# Substitutions in a nanobody designed against PhoB

The target is PhoB from *Nitrospira* sp., the transcriptional regulator of the phosphate regulon; the sequence used may represent a single domain. The binding site combines a β-strand edge, a partly hydrophobic helical surface and adjoining loops. All structures here are computed, and every effect on binding is a prediction drawn from them rather than a measurement.

Target sequence: MDLTCHEVLVNGHAVDLTPREFQILKQFLESPRRVFSRQEMFNRVWGEGYALEEHALDVHIHSLRQKIEQNPASPTCLLTVRGVGYKLRG

Starting nanobody (VHH): QVQLQESGGGLVQPGGSLRLSCAASGSISDIDALGWYRQAPGKQREQVATIYKIGIIIYADSVKGRFTISRDNAKNTVYLQMNSLKPEDTAVYYCNAKDYRGDGGTDQSWGQGTQVTVSS

Computed backbone of the complex, before any changes:
Amino acid sequence: MDLTCHEVLVNGHAVDLTPREFQILKQFLESPRRVFSRQEMFNRVWGEGYALEEHALDVHIHSLRQKIEQNPASPTCLLTVRGVGYKLRG
Amino acid sequence: QVQLQESGGGLVQPGGSLRLSCAASGSISDIDALGWYRQAPGKQREQVATIYKIGIIIYADSVKGRFTISRDNAKNTVYLQMNSLKPEDTAVYYCNAKDYRGDGGTDQSWGQGTQVTVSS
């Protein structure tokens, strides 16, 4: 299976996103400032009706931060909202 | 309200280049995404290149490596440099601005479109 779909540039630099990472990024880009719970984001990307292992999305968020944040250890774009989930800074 | 005005379309031979321009005016501080779509006769309008407010750019796979979107913030203008043009790129190209509202809706503005024709 081919996991490439679009070319994504972050601050002028091309980044290689998996199809799943791209789908997650698109959800955030199209709902800036919205806080997504882990279950809500999982439903949008993986499909409705499936229970989510709590850390599954966290692994993808971590990978995405490595690719889109200037400093992944101190993110400024893809933010954690403690006790709730994640949001893209608008 | 955001107003968009495109220019730069035309007729070009395969392998040629064109540069489209789109000047934005009005409520431009609210724009979350600014970019280009195209529509060929009988087809649905499709995304070509989009610049998001946070600096992320997304290109359609069909144009990667050939088209470059850029923005001049001083002029509130977005550009699409189109290189290595193919007959399949023939379409009306539309500038688009989006404001993704907090309630989940999206406000959109479109330009009138500019024709690009790639023909030998």

Numbering is sequential along each chain and follows no antibody scheme. All substitutions are in the binder, and each candidate is built on and compared with the current lead, initially the starting nanobody.

## p.Asp32Ile, p.Ile58Pro and p.Tyr100Leu

This candidate is much less likely to bind, by the model, and cannot be placed reliably on PhoB. In the current lead, CDR1 Asp32 forms a salt bridge with target Arg33, CDR2 Ile58 rests against target His6 and Phe22, and CDR3 Tyr100 meets target Glu30, Pro32 and Arg33. Isoleucine removes the charge, leucine removes the ring, and proline may distort the CDR2 strand; any could contribute.

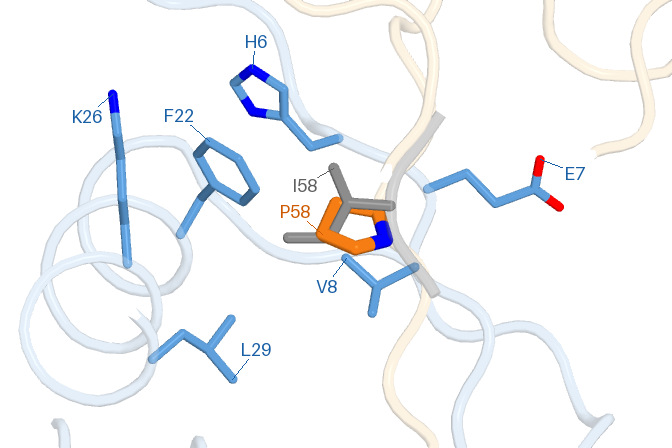
The p.Ile58Pro site near target His6, Phe22 and Leu29, with the old side chain gray, the new one orange and target residues blue. Each close-up shows one of several predicted models, with close polar atoms joined by dashes; the text follows the consensus of the predictions, so the two can differ.

## p.Tyr52Thr

The model rates this single CDR2 substitution as less likely to bind. Threonine touches target Leu29 as tyrosine does, but binder Ile54 loses Leu29 and binder Ile56 loses target Leu25. The short, branched side chain may reseat the loop on this hydrophobic patch. The starting design remains the current lead.

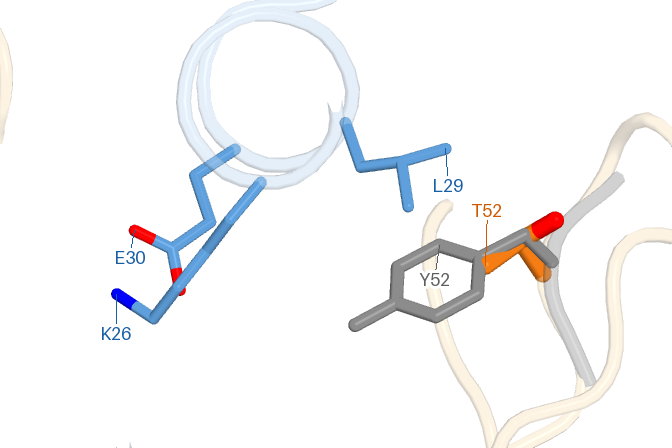
The p.Tyr52Thr site with target Lys26, Leu29 and Glu30.

## p.Tyr52Arg, p.Ile57Val and p.Ile58Val

Binding becomes much less likely in the model, which finds no dependable arrangement of the complex. Arginine brings charge to a position facing target Leu29, while the valines shorten binder Ile57, whose backbone pairs with target Leu9, and Ile58, beside target Phe22. Poorer hydrophobic fit is plausible, but the effects cannot be separated.

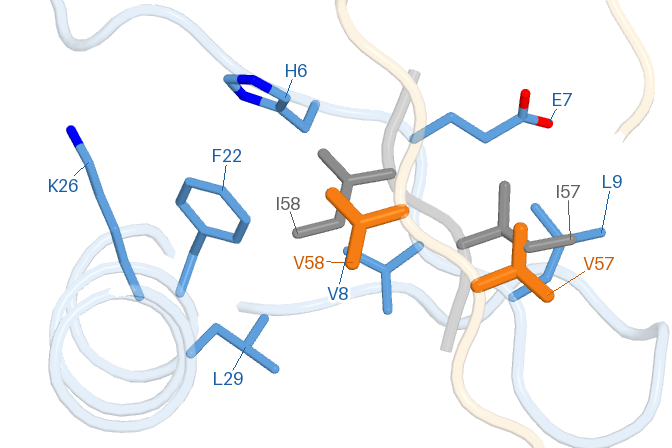
The p.Ile57Val and p.Ile58Val sites with target His6, Leu9 and Phe22.

## p.Asp32Glu, p.Ile56Leu and p.Ile58Leu

These chemically conservative substitutions leave the nanobody much less likely to bind, by the model, with its placement uncertain. Glutamate lengthens the partner of target Arg33. The leucines alter branching where binder Ile56 meets target Leu25 and Leu29 and binder Ile58 meets target His6 and Phe22. Shape may therefore matter as well as chemical class.

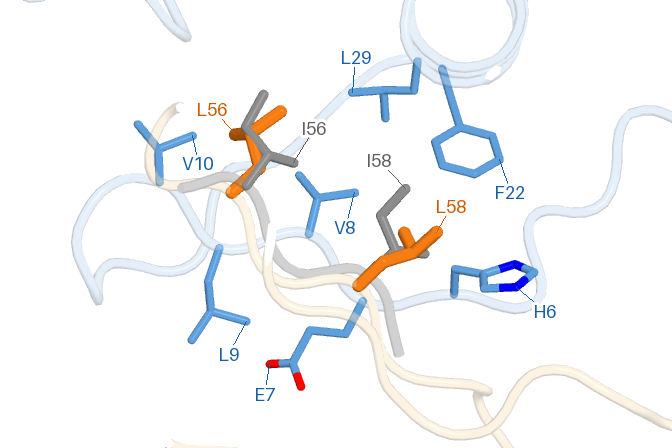
The p.Ile56Leu and p.Ile58Leu sites with target His6, Phe22 and Leu29.

## p.Asp99Asn

With this CDR3 substitution, the candidate is more likely to bind, by the model, and becomes the current lead. Aspartate only grazes target Arg33, and asparagine has no persistent target contact. The contacts do not explain the gain; removing the charge may influence the loop's conformation.

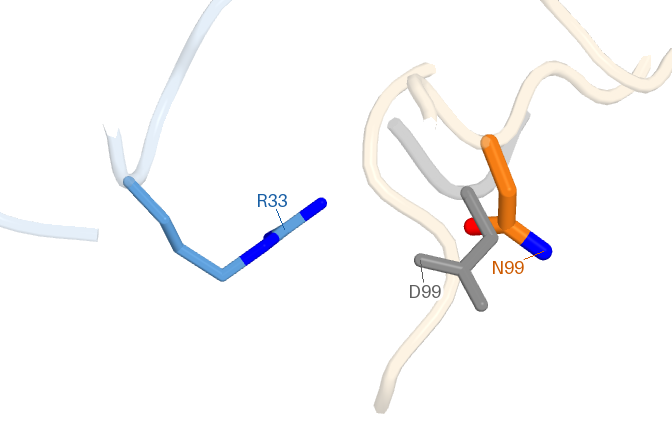
The p.Asp99Asn site with target Arg33.

## p.Tyr52Arg, p.Ile57Val and p.Tyr100Arg

The model finds this combination much less likely to bind and yields no trustworthy complex. Binder Tyr52 normally lies against target Leu29, Ile57 pairs with the target strand, and Tyr100 lies against target Glu30 and Pro32 while hydrogen-bonding to Arg33. The arginines would put positive charge near Leu29 and Arg33, and either may be unfavorable.

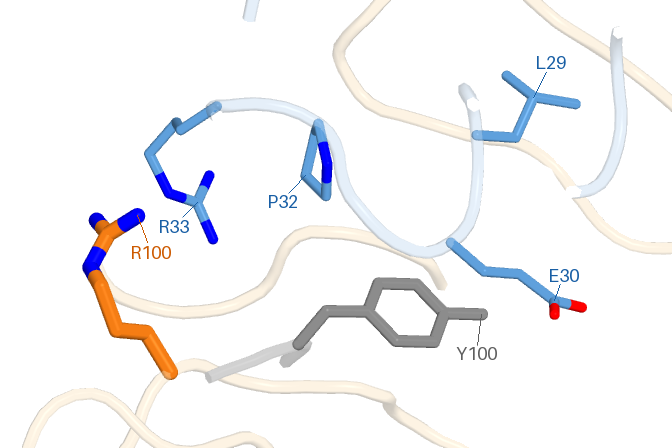
The p.Tyr100Arg variant laid onto the earlier design's pose, with target Glu30, Pro32 and Arg33.

## p.Tyr52Val, p.Ile58Val and p.Tyr59Leu

This candidate is predicted to be less likely to bind. Both valines retain their predecessors' partners. Binder Leu59 keeps the backbone hydrogen bond to target Glu7 and the contact with Leu9, but no longer lies against Glu7. Binder Ile54 and Ile56 leave target Leu29, and new contacts elsewhere, including Ile54 with target Cys77, apparently do not compensate for the smaller side chains.

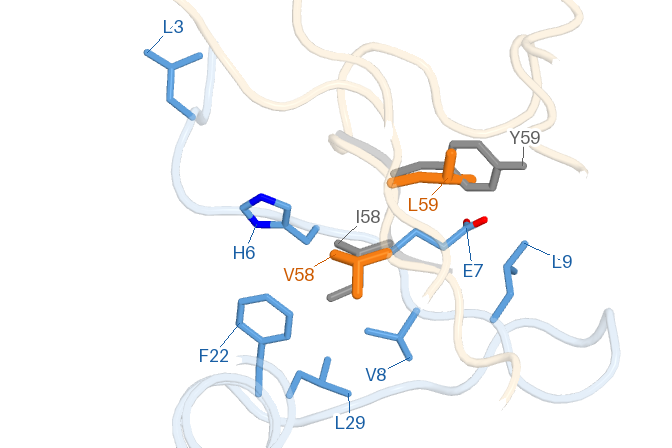
The p.Ile58Val and p.Tyr59Leu sites with target Glu7, Leu9 and Phe22.

## p.Gln108Asp

The modeled likelihood of binding is essentially unchanged. Neither glutamine nor aspartate at this CDR3 position holds a contact with PhoB, consistent with the added charge having little effect. The current lead keeps Gln108.

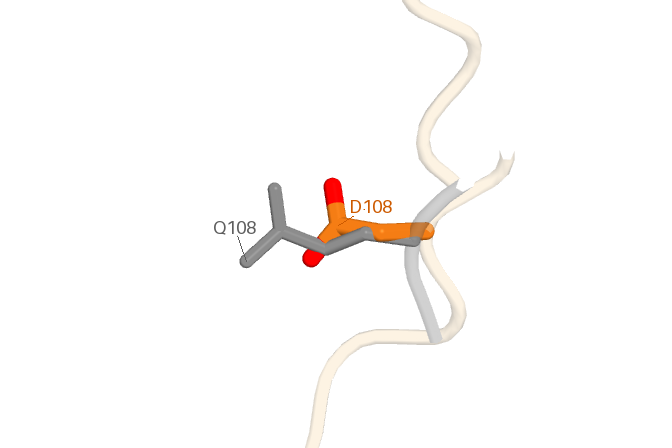
The p.Gln108Asp site, with no target residue close enough to be drawn.

## p.Tyr52Val, p.Ile57Val and p.Tyr100Ala

By the model, this candidate is much less likely to bind. Binder Val52 still touches target Leu29, and Val57 keeps its backbone pairing with target Leu9 while also nestling against it. Binder Ala100 touches target Arg33 but lacks tyrosine's hydrogen bond and its contacts with Glu30 and Pro32. Binder Ile54 and Ile56 also leave Leu29. Removing both aromatic rings may be costly, although neither is tested alone here.

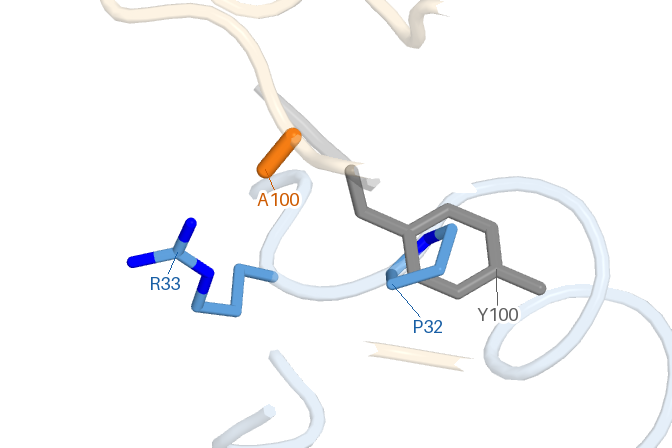
The p.Tyr100Ala site with target Pro32 and Arg33, the old binder laid onto the new pose.

## p.Asp30Ser, p.Tyr52Ala and p.Asp103Gly

Together these make the nanobody more likely to bind, by the model, and all three enter the current lead. Binder positions 30 and 103 make no lasting target contact before or after, and Ala52 only brushes target Leu29.

The nanobody shifts on the target. Binder Asp32 gains target Pro32, framework Gln47 gains target Lys26, and Ile54 gains target Gly90, while binder Lys53 moves away from the like-charged target Arg33. Binder Ile54 and Ile56 again leave Leu29, so that loss need not be harmful. Alanine may permit a fit that threonine and valine do not, but removal of the aspartates could also be responsible.

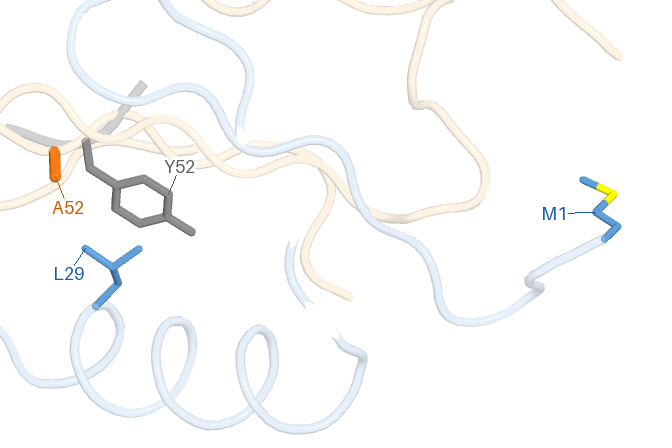
The p.Tyr52Ala site with target Met1 and Leu29.

## p.Ile57Val

On its own, this substitution leaves the candidate about as likely to bind, by the model, and is not retained. Valine preserves both the backbone hydrogen bond and the side-chain contact with target Leu9, and binder Asp61 gains a hydrogen bond to target Glu7. Both β-branched residues suit a strand, suggesting that Val57 was not the main liability in earlier combinations, although the background differs.

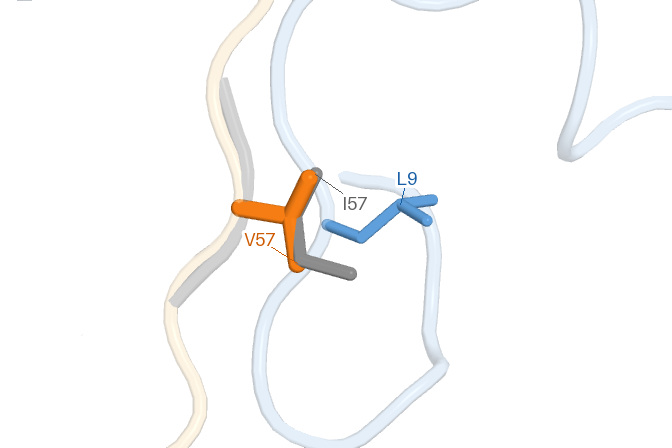
The p.Ile57Val site with target Leu9.

## p.Ala52Met, p.Ile58His and p.Tyr100Leu

Predicted binding is much less likely, and no reliable complex emerges. In the current lead, binder Ile58 sits among target Val8, Phe22, Lys26 and Leu29, a largely nonpolar setting that may suit histidine poorly. Methionine restores bulk beside Leu29, and leucine replaces the ring that now lies against target Arg33 and Arg34. Their separate contributions are unknown.

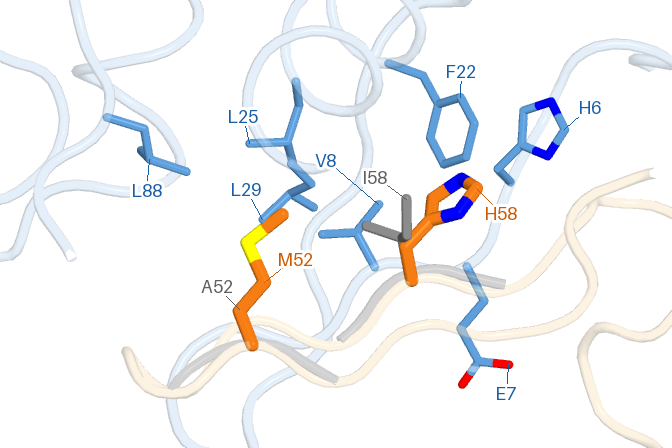
The p.Ile58His and p.Ala52Met variant laid onto the earlier design's pose, with target Val8, Phe22 and Leu29.

## p.Leu34Met, p.Gly104Asp and p.Gln108Asp

The model judges this candidate more likely to bind, and it becomes the current lead. None of the new residues contacts PhoB steadily, and the hydrogen bond from binder Gly104 to target Arg34 disappears, as does the Tyr100 contact with Arg34. Elsewhere, binder Lys98 gains a hydrogen bond to the target Glu30 backbone, Asp32 reaches target Gly90, and Ile54 exchanges Gly90 for target Cys77. The benefit seems indirect, perhaps through loop positioning. Asp108 alone had little effect on an earlier lead.

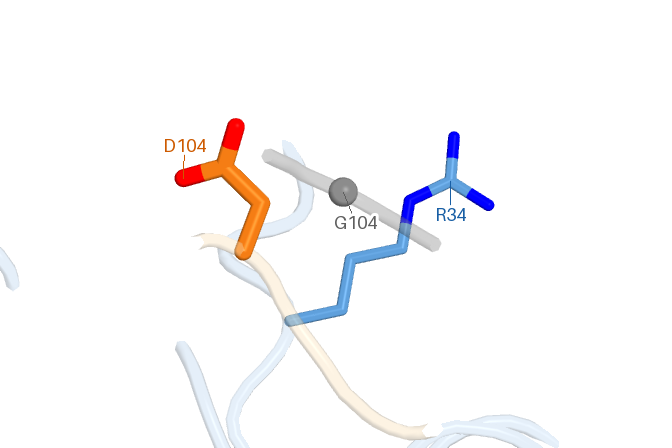
The p.Gly104Asp site with target Arg34.

## p.Asp32Leu, p.Gly105Ser and p.Asp108Asn

This set is less likely to bind, according to the model. Binder Leu32 keeps aspartate's contacts with target Pro32, Arg33 and Gly90 but cannot form the salt bridge to Arg33. Binder Ser105 loses glycine's faint contacts with that target loop, and position 108 still makes none. The missing charge pair is a plausible cause, though it is not isolated.

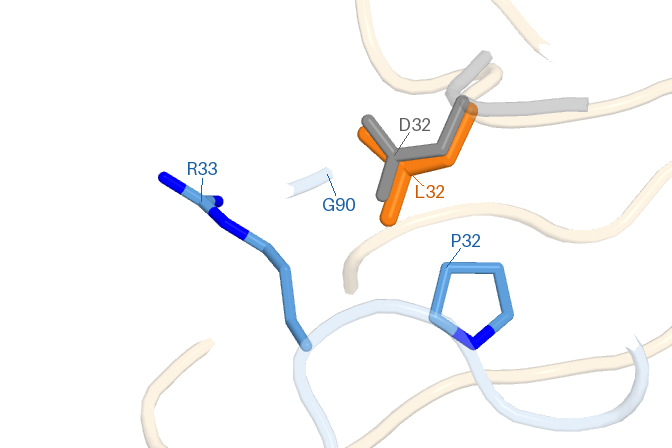
The p.Asp32Leu site with target Pro32, Arg33 and Gly90.

## p.Lys53Tyr, p.Ile54Val and p.Gly55Ala

These adjacent CDR2 substitutions make binding much less likely in the model. Tyrosine removes the positive charge that binder Lys53 again holds near target Arg33, but finds no stable partner. Binder Val54 keeps target Leu88 and Arg89 and loses Cys77; Ala55 keeps the backbone bond to target Asn11 and adds contact with it. Binder Tyr37 loses target Glu30, while Gln47 and Ile58 lose target Lys26. Altering this glycine-containing turn may tilt the nanobody away from the helix.

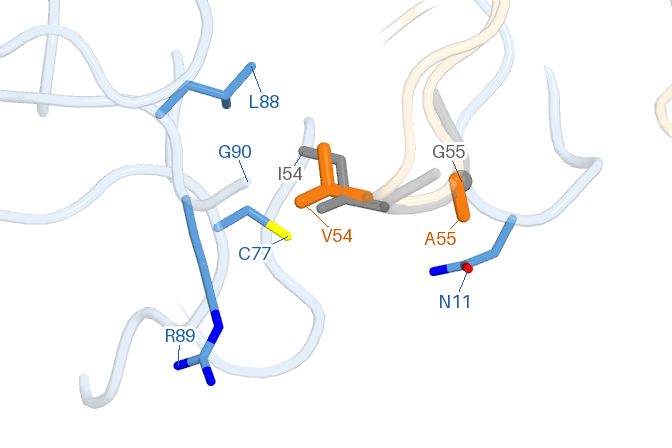
The p.Ile54Val and p.Gly55Ala sites with target Asn11, Cys77, Leu88 and Arg89.

## p.Asp32Glu, p.Ile54Tyr and p.Ile58Phe

The candidate is much less likely to bind, by the model, and its position on PhoB is unresolved. Aromatic rings may crowd the spaces that binder Ile54 fills beside target Cys77, Leu88 and Arg89, and Ile58 beside target Val8 and Phe22. Glutamate may also disturb the Arg33 salt bridge.

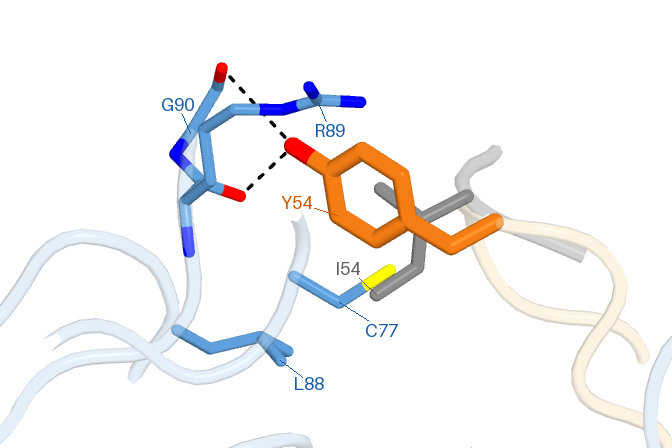
The p.Ile54Tyr site with target Cys77, Leu88, Arg89 and Gly90.

## The resulting design and what the predictions favor

The best design carries p.Asp30Ser, p.Leu34Met, p.Tyr52Ala, p.Asp99Asn, p.Asp103Gly, p.Gly104Asp and p.Gln108Asp. By the model, it is much more likely to bind than the starting nanobody, and its interface is predicted with confidence.

Final sequence: QVQLQESGGGLVQPGGSLRLSCAASGSISSIDAMGWYRQAPGKQREQVATIAKIGIIIYADSVKGRFTISRDNAKNTVYLQMNSLKPEDTAVYYCNAKNYRGGDGTDDSWGQGTQVTVSS

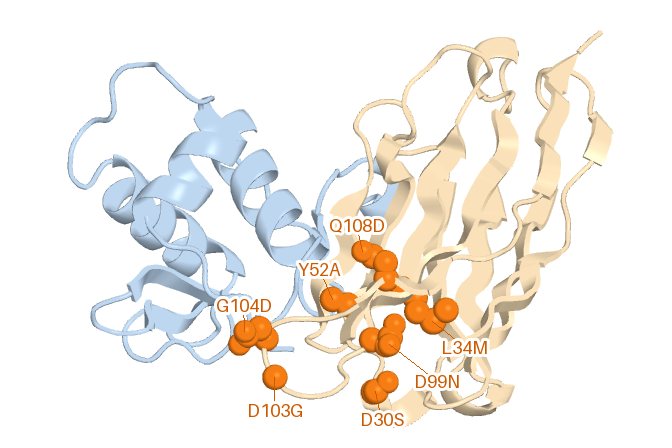
The final complex, with the target pale blue, the binder pale orange and side chains that differ from the start as orange spheres.

The predictions favor a CDR2 whose backbone, at Gly55, Ile57 and Tyr59, pairs with target Asn11, Leu9 and Glu7. Position 57 accepts isoleucine or valine. Isoleucines at binder positions 54, 56 and 58 supply hydrophobic contact with target Leu88, Leu25 and the Val8–Phe22–Leu29 surface, respectively. Position 52 can be as small as alanine, whereas threonine is disfavored.

Around this core, the favored design sets binder Asp32 and aromatic Tyr100 against target Arg33, Lys98 and Tyr37 against target Glu30, and Gln47 against target Lys26. The predicted gains come from positions with little or no direct contact in the final complex.

The predictions argue against replacing binder Asp32, Ile58 or Tyr100, placing arginine at position 52, or remodeling the turn at positions 53–55. Each of these changes was tested only in combination, so these cautions are inferences about the individual positions.